The target was an HNH nuclease domain-containing protein from Lachnospiraceae, possibly a single domain of the full protein.

Target sequence: MKRRKRKENLKNLIWAKTNGICAKCGRAVEIDKRTIDHFIPKYHGGTDDIRNLIPLCKACNRAKSSRLMSIEECCPFLDEEYKIEIRKYVGRK

Starting nanobody, numbered sequentially along the chain: QVQLVESGGGSVQAGGSLRLSCAASGNTFFIASLGWFRQAPGKEREGVAALDLIEDITYYADSVKGRFTVSLDNAKNTVYLQMNSLKPEDTALYYCAATFNVREGVGVRPSDFDYWGQGTQVTVSA

Structure prediction before any mutation:
Amino acid sequence: MKRRKRKENLKNLIWAKTNGICAKCGRAVEIDKRTIDHFIPKYHGGTDDIRNLIPLCKACNRAKSSRLMSIEECCPFLDEEYKIEIRKYVGRK
Amino acid sequence: QVQLVESGGGSVQAGGSLRLSCAASGNTFFIASLGWFRQAPGKEREGVAALDLIEDITYYADSVKGRFTVSLDNAKNTVYLQMNSLKPEDTALYYCAATFNVREGVGVRPSDFDYWGQGTQVTVSA
Repeated sequence: MKRRKRKENLKNLIWAKTNGICAKCGRAVEIDKRTIDHFIPKYHGGTDDIRNLIPLCKACNRAKSSRLMSIEECCPFLDEEYKIEIRKYVGRK
Repeated sequence: QVQLVESGGGSVQAGGSLRLSCAASGNTFFIASLGWFRQAPGKEREGVAALDLIEDITYYADSVKGRFTVSLDNAKNTVYLQMNSLKPEDTALYYCAATFNVREGVGVRPSDFDYWGQGTQVTVSA
């Protein structure tokens, strides 16, 4: 790889969790409209652990903002294996 | 949820070479960085080399630059440390470690890594 794009590489990794759909609304999202959000926001002590990073479209990301949500409210379209890892992340204290 | 198993340690004369392997298993999708660390008797654990998997960038301690090379075999979930031109000062227990944190600037500090292997001994005789 001759050109480095950390932000784009990370976005591609996180959006592989849903194969290109928004985890909250379930709509397919064009690559340039994809965002990454923290399940537990940094404001509430969330970290950049991959388990805490959620593929959301811009509208769903804005609607969540910095609020705490349940997994089923935040990311109902995320496969169960990834929801399990979020629960492990939340319980890591 | 990630297990790391090191292998390839042993004894070698100064100037020799060894190749260490670290096999990762479990929730390897979540690994953001892999690192090699070492600890000699009576010393603190120190970073040797690390691979940032988000950017495919490698980091090396100054003491090993030009002599050690880290590489990854994705098919086997295995990271390697090729150690050339070994010196007695390289004698240590070598550890593989991993972190799920994608924070930019994760380097070779032990405190940045959460999952650790048991270590493999490298002994370099004069």

All structures and outcomes below were computed, and none was measured in an experiment.

The first trial, F30W in CDR1, ranked worse than the starting design. The binder's Phe30 had rested against target Ile50, Arg51, Tyr82 and Glu85. Tryptophan reached Lys17 but gave up Arg51, and the neighboring binder residue Phe29 lost Lys17 and Tyr82. The larger ring may have crowded its neighbor off that surface. Phe30 was kept.

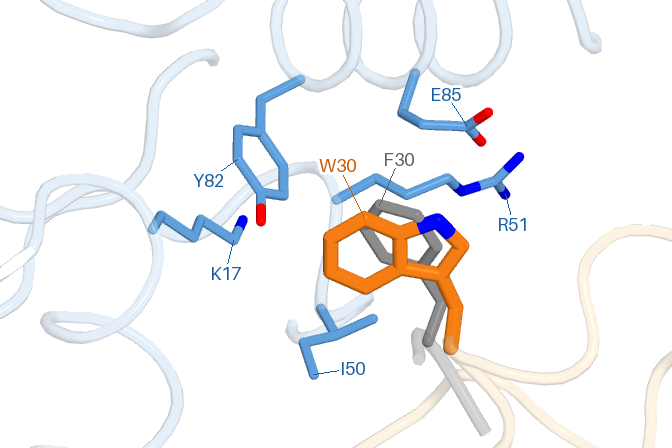
The F30W swap, with the old side chain in gray, the new one in orange and target Lys17, Ile50, Arg51, Tyr82 and Glu85 in blue. Here and below, any dashes link polar atoms that lie close in one sampled model; the text counts only contacts that most of the models share.

E104D in CDR3 was predicted to be neutral. Binder Glu104 had lain against target Arg6, which the shorter aspartate only grazed. A backbone hydrogen bond to Arg6 passed from binder Val102 to Arg103, while binder Phe100 and Asn101 lost contact with target Asp49 and Asp48, respectively. The loop seemed able to absorb these adjustments, but the swap was not adopted.

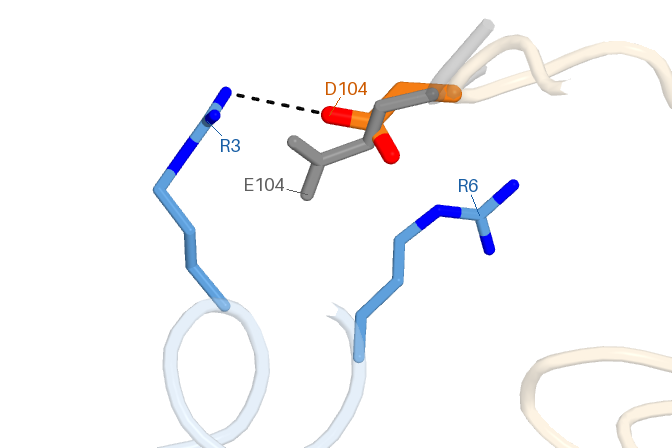
The E104D swap, shown with target Arg3 and Arg6.

With F30I, predicted affinity fell. Isoleucine retained target Ile50, Arg51 and Glu85 but not Tyr82, and binder Phe29 moved from target Leu13 and Lys17 toward Glu81 and Glu85. In CDR3, Val102 gained target Leu53 and Asn101 lost target Asp48. Since both tryptophan and isoleucine had disturbed Phe29, shape probably mattered more here than hydrophobicity alone. The starting design remained the best design so far.

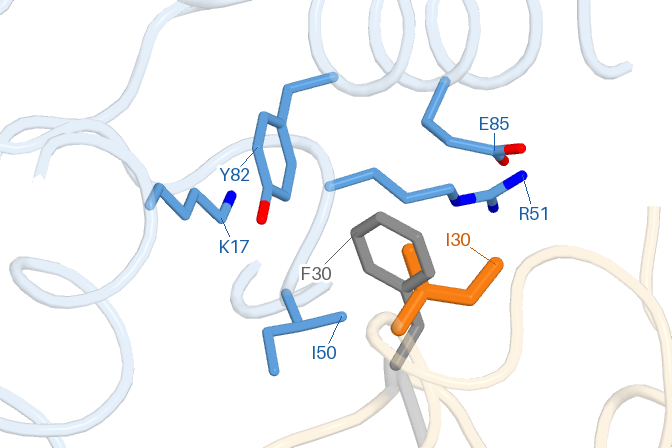
The F30I swap beside target Lys17, Ile50, Arg51, Tyr82 and Glu85.

A32F in CDR1 scored far below the starting design and was discarded. The binder's Ala32 had made only marginal contact with target Ile50, and with phenylalanine there the nanobody could not be placed reliably on the target. No new contacts could therefore be read, although a lack of room for the ring was a plausible cause.

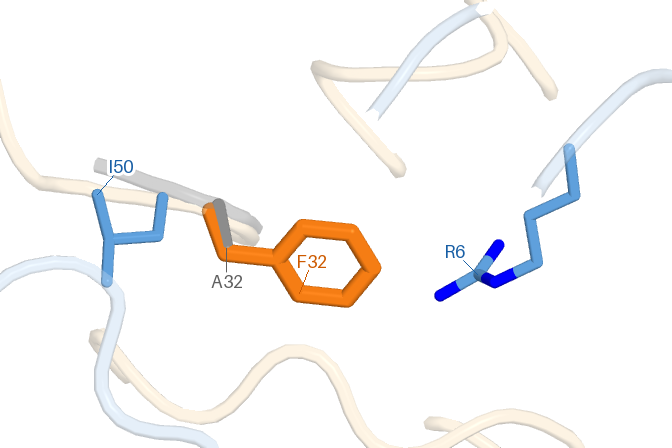
The A32F swap, drawn with target Arg6 and Ile50.

G105D in CDR3 was predicted to be beneficial. Neither glycine nor aspartate touched the target consistently, but the backbone of binder Arg103 gained a hydrogen bond to target Arg6. Replacing a flexible glycine may have steadied the loop, and the added negative charge may have suited the target's basic N-terminal region. This variant became the best design so far.

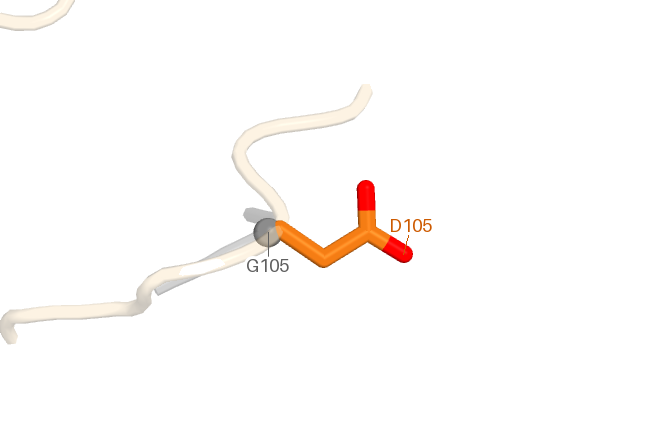
The G105D swap, with no target residue near enough to be drawn.

Adding N101T in CDR3 raised predicted affinity again. In the G105D background, binder Asn101 had hydrogen-bonded to target Thr47 and the Asp49 backbone, and had leaned on Asp49. Threonine gave these up and sat against Asp48 instead. The loss of hydrogen bonds did not explain the gain, though a compact, β-branched side chain may have fitted better beside this target loop. G105D/N101T was carried forward.

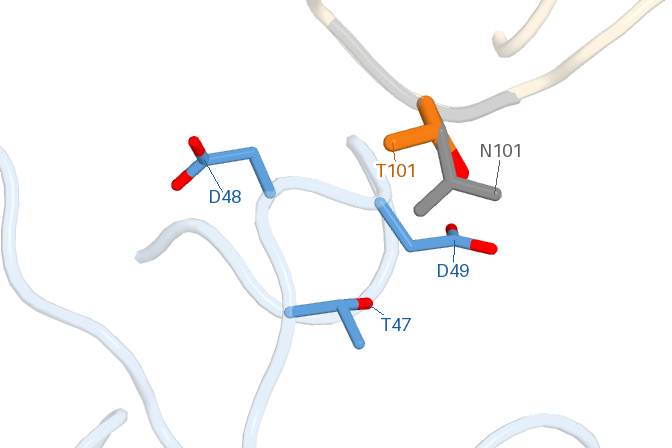
The N101T swap next to target Thr47, Asp48 and Asp49.

F30E ranked about level with G105D/N101T. Glutamate preserved the contacts of binder Phe30 with target Ile50, Arg51 and Tyr82 and formed a salt bridge with Lys17, but it also brought a negative charge close to Glu85. Binder Phe29 lost target Leu13 and Lys17, while binder Ile54 gained target Arg6. The salt bridge, which neither tryptophan nor isoleucine could form, may have offset the repulsion and the disturbance of Phe29. Phenylalanine stayed in place.

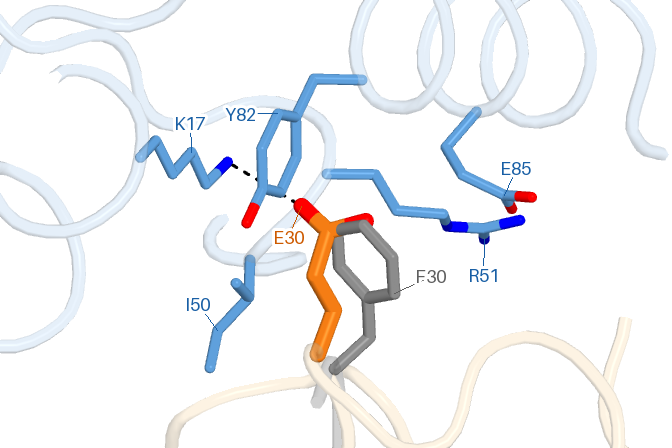
The F30E swap among target Lys17, Ile50, Arg51, Tyr82 and Glu85.

D52E in CDR2 was predicted to be harmless, though it brought no gain and was not retained. Both acids formed a salt bridge with target Arg6. With the longer one, binder Glu55 exchanged its own salt bridge to Arg6 for a hydrogen bond to target Asn9. Position 52 thus appeared to tolerate either length of acidic side chain.

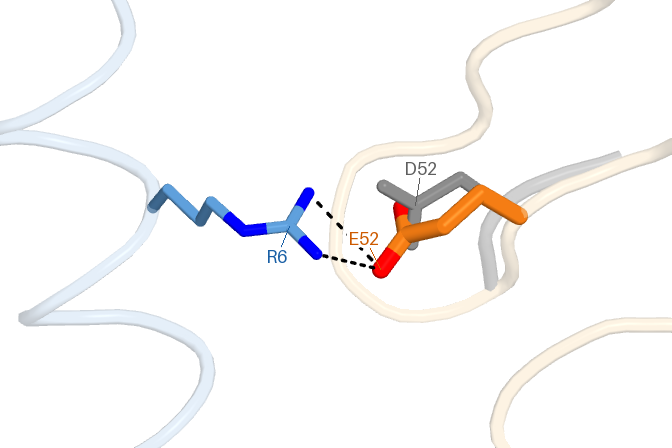
The D52E swap, shown with target Arg6.

F100V in CDR3 ranked far worse than the best design so far and was dropped. Binder Phe100 had lain against target Asp49 and Arg51, with a main-chain hydrogen bond to the Ile50 backbone. The valine variant yielded no dependable model of the complex. The aromatic ring may have been needed to cover Arg51 or to hold CDR3 in shape.

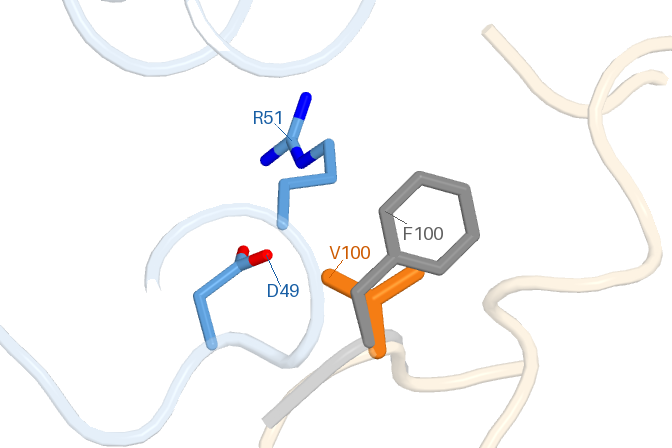
The F100V swap beside target Asp49 and Arg51.

Predicted affinity fell sharply with T101H. Histidine touched target Asp48 just as the binder's threonine had, so the contacts did not account for the drop. Taken with the asparagine result, it suggested that this position suited a compact side chain and accommodated a ring poorly. Thr101 was retained.

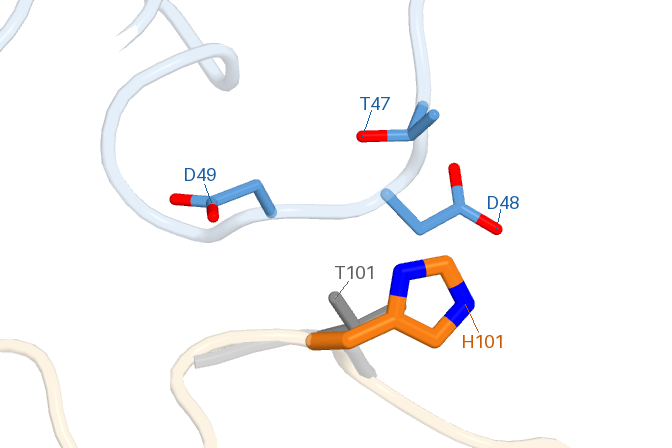
The T101H swap, drawn with target Thr47, Asp48 and Asp49.

F29S in CDR1 was predicted to be strongly deleterious. The binder's Phe29 had covered target Leu13, Lys17 and Tyr82, whereas serine made no lasting contact. Binder Ala32 and Ile54 gained contacts with target Ile50 and Arg6, respectively, without rescuing the design. A small polar group probably could not replace the nonpolar surface buried by the ring, and the swap was rejected.

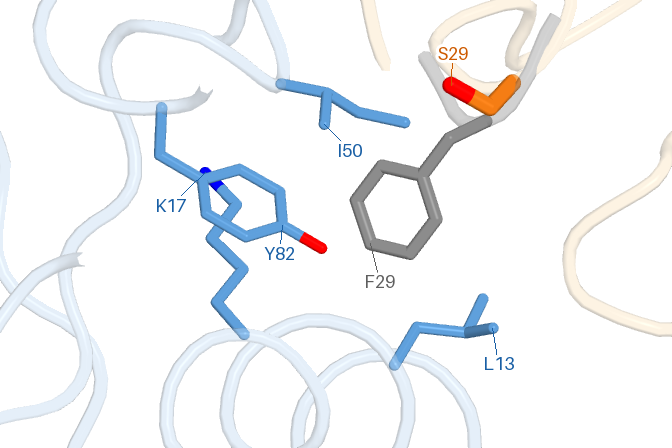
The F29S swap with target Leu13, Lys17, Ile50 and Tyr82.

E55D in CDR2 scored above G105D/N101T. Binder Glu55 had engaged target Arg6 through a salt bridge, side-chain packing and a hydrogen bond to its backbone. Aspartate kept only the salt bridge, and binder Ile54 now settled against Arg6. The shorter acid may have held the charge pair with less flexibility while leaving room for its neighbor. G105D/N101T/E55D became the best design so far.

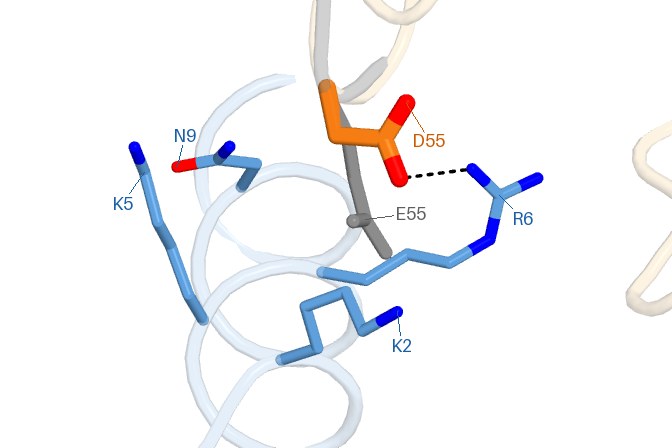
The E55D swap near target Lys2, Lys5, Arg6 and Asn9.

P110A in CDR3 left predicted affinity essentially unchanged. Neither residue at this binder position made sustained contact with the target, and the proline's rigidity was apparently not needed to present the loop. The swap was not carried forward.

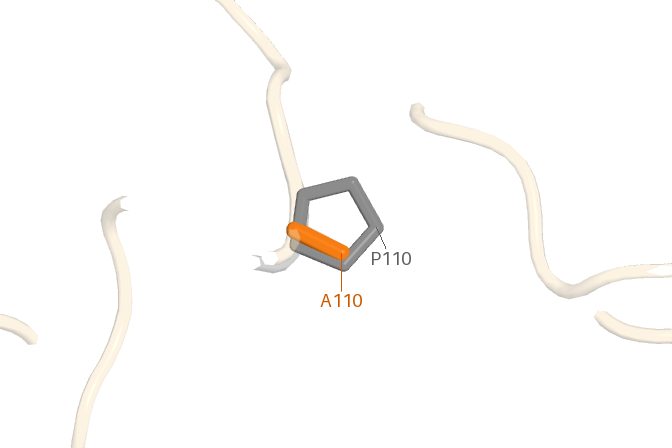
The P110A swap, which had no target residue close enough to draw.

D56G in CDR2 was predicted to be neutral and was also set aside. Neither aspartate nor glycine engaged the target steadily, although the adjacent binder residue Asp55 moved into closer contact with target Arg6. Unlike the acids at positions 52 and 55, Asp56 had no charged partner on the target, which may explain why it was dispensable.

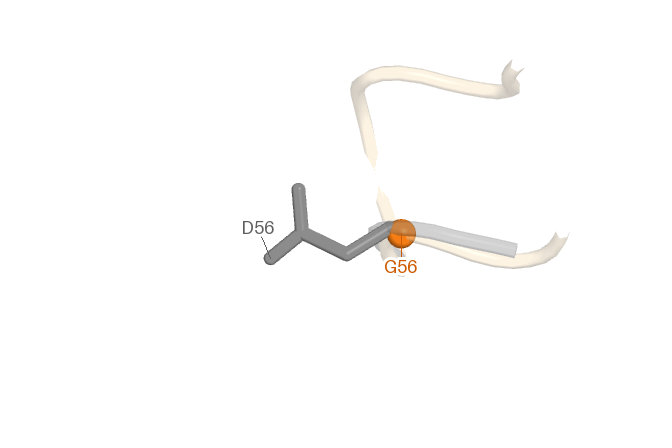
The D56G swap, with no target residue within drawing range.

F100L scored far below the best design so far. Leucine preserved both the backbone hydrogen bond to target Ile50 and the contact with Arg51, and binder Asp55 gained packing against target Arg6, so the contacts offered no explanation. With both valine and leucine faring badly, the position appeared to need the broad, flat face of an aromatic ring, which can stack against an arginine. Phe100 was kept.

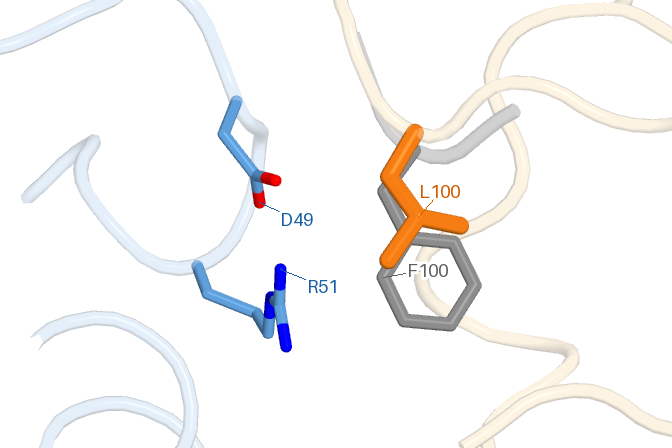
The F100L swap, shown with target Asp49 and Arg51.

I54F in CDR2 was predicted to be very harmful and was not adopted. Binder Ile54 had fitted against target Arg6 and Leu10, with a backbone hydrogen bond to Asn9. Phenylalanine kept that bond and the Arg6 contact but lay on Asn9 instead of Leu10, while binder Asp55 drew against Arg6. The ring was probably too bulky to reach the leucine, and so traded a hydrophobic partner for a polar one.

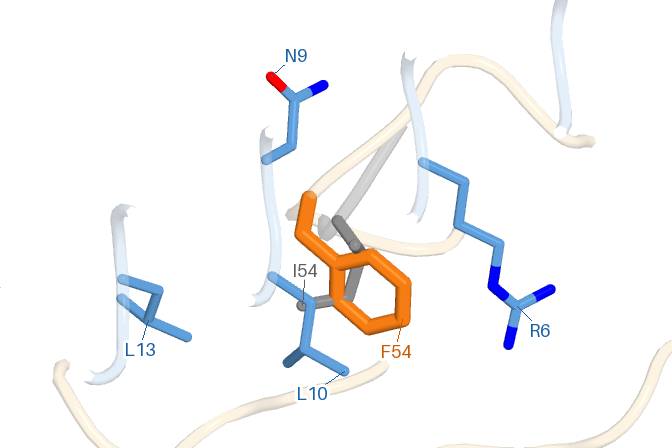
The I54F swap beside target Arg6, Asn9, Leu10 and Leu13.

The best design overall was G105D/N101T/E55D, which ranked far better than the starting nanobody and gave a confidently predicted interface.

Final sequence: QVQLVESGGGSVQAGGSLRLSCAASGNTFFIASLGWFRQAPGKEREGVAALDLIDDITYYADSVKGRFTVSLDNAKNTVYLQMNSLKPEDTALYYCAATFTVREDVGVRPSDFDYWGQGTQVTVSA

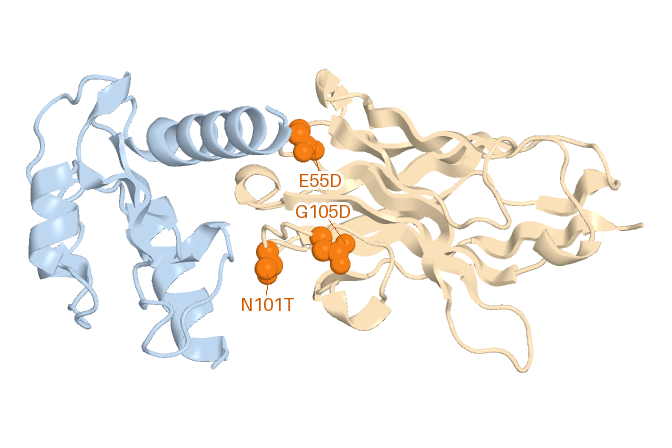
The whole final complex, with the target in pale blue, the binder in pale orange and the side chains that differ from the start as orange spheres.

Taken together, the predictions favored a binder that covered the target's helical surface with closely fitted nonpolar side chains and met target Arg6 with acids. In CDR1, they favored Phe29 over target Leu13, Lys17 and Tyr82, and Phe30 over target Ile50, Arg51, Tyr82 and Glu85, with glutamate a tolerated alternative at position 30. In CDR2, the preferred arrangement was the aliphatic Ile54 against target Leu10, flanked by salt bridges to Arg6 from either acid at position 52 and from aspartate at position 55. In CDR3, it was the aromatic Phe100 against target Arg51, the compact Thr101 beside target Asp48, and aspartate in place of glycine at position 105, outside the direct interface.

Binder Asn27, Val102 and Arg103 were never varied, but they also contributed to the modelled interface. Asn27 hydrogen-bonded to target Glu85, Val102 touched target Leu10 and Ile50 and paired with the Asp48 backbone, and the Arg103 backbone bonded to target Arg6. Binder positions 56, 104 and 110 tolerated the swaps tried. The predictions argued against placing rings at binder positions 32, 54 and 101, replacing Phe30 with tryptophan or isoleucine, and removing the rings at positions 29 and 100.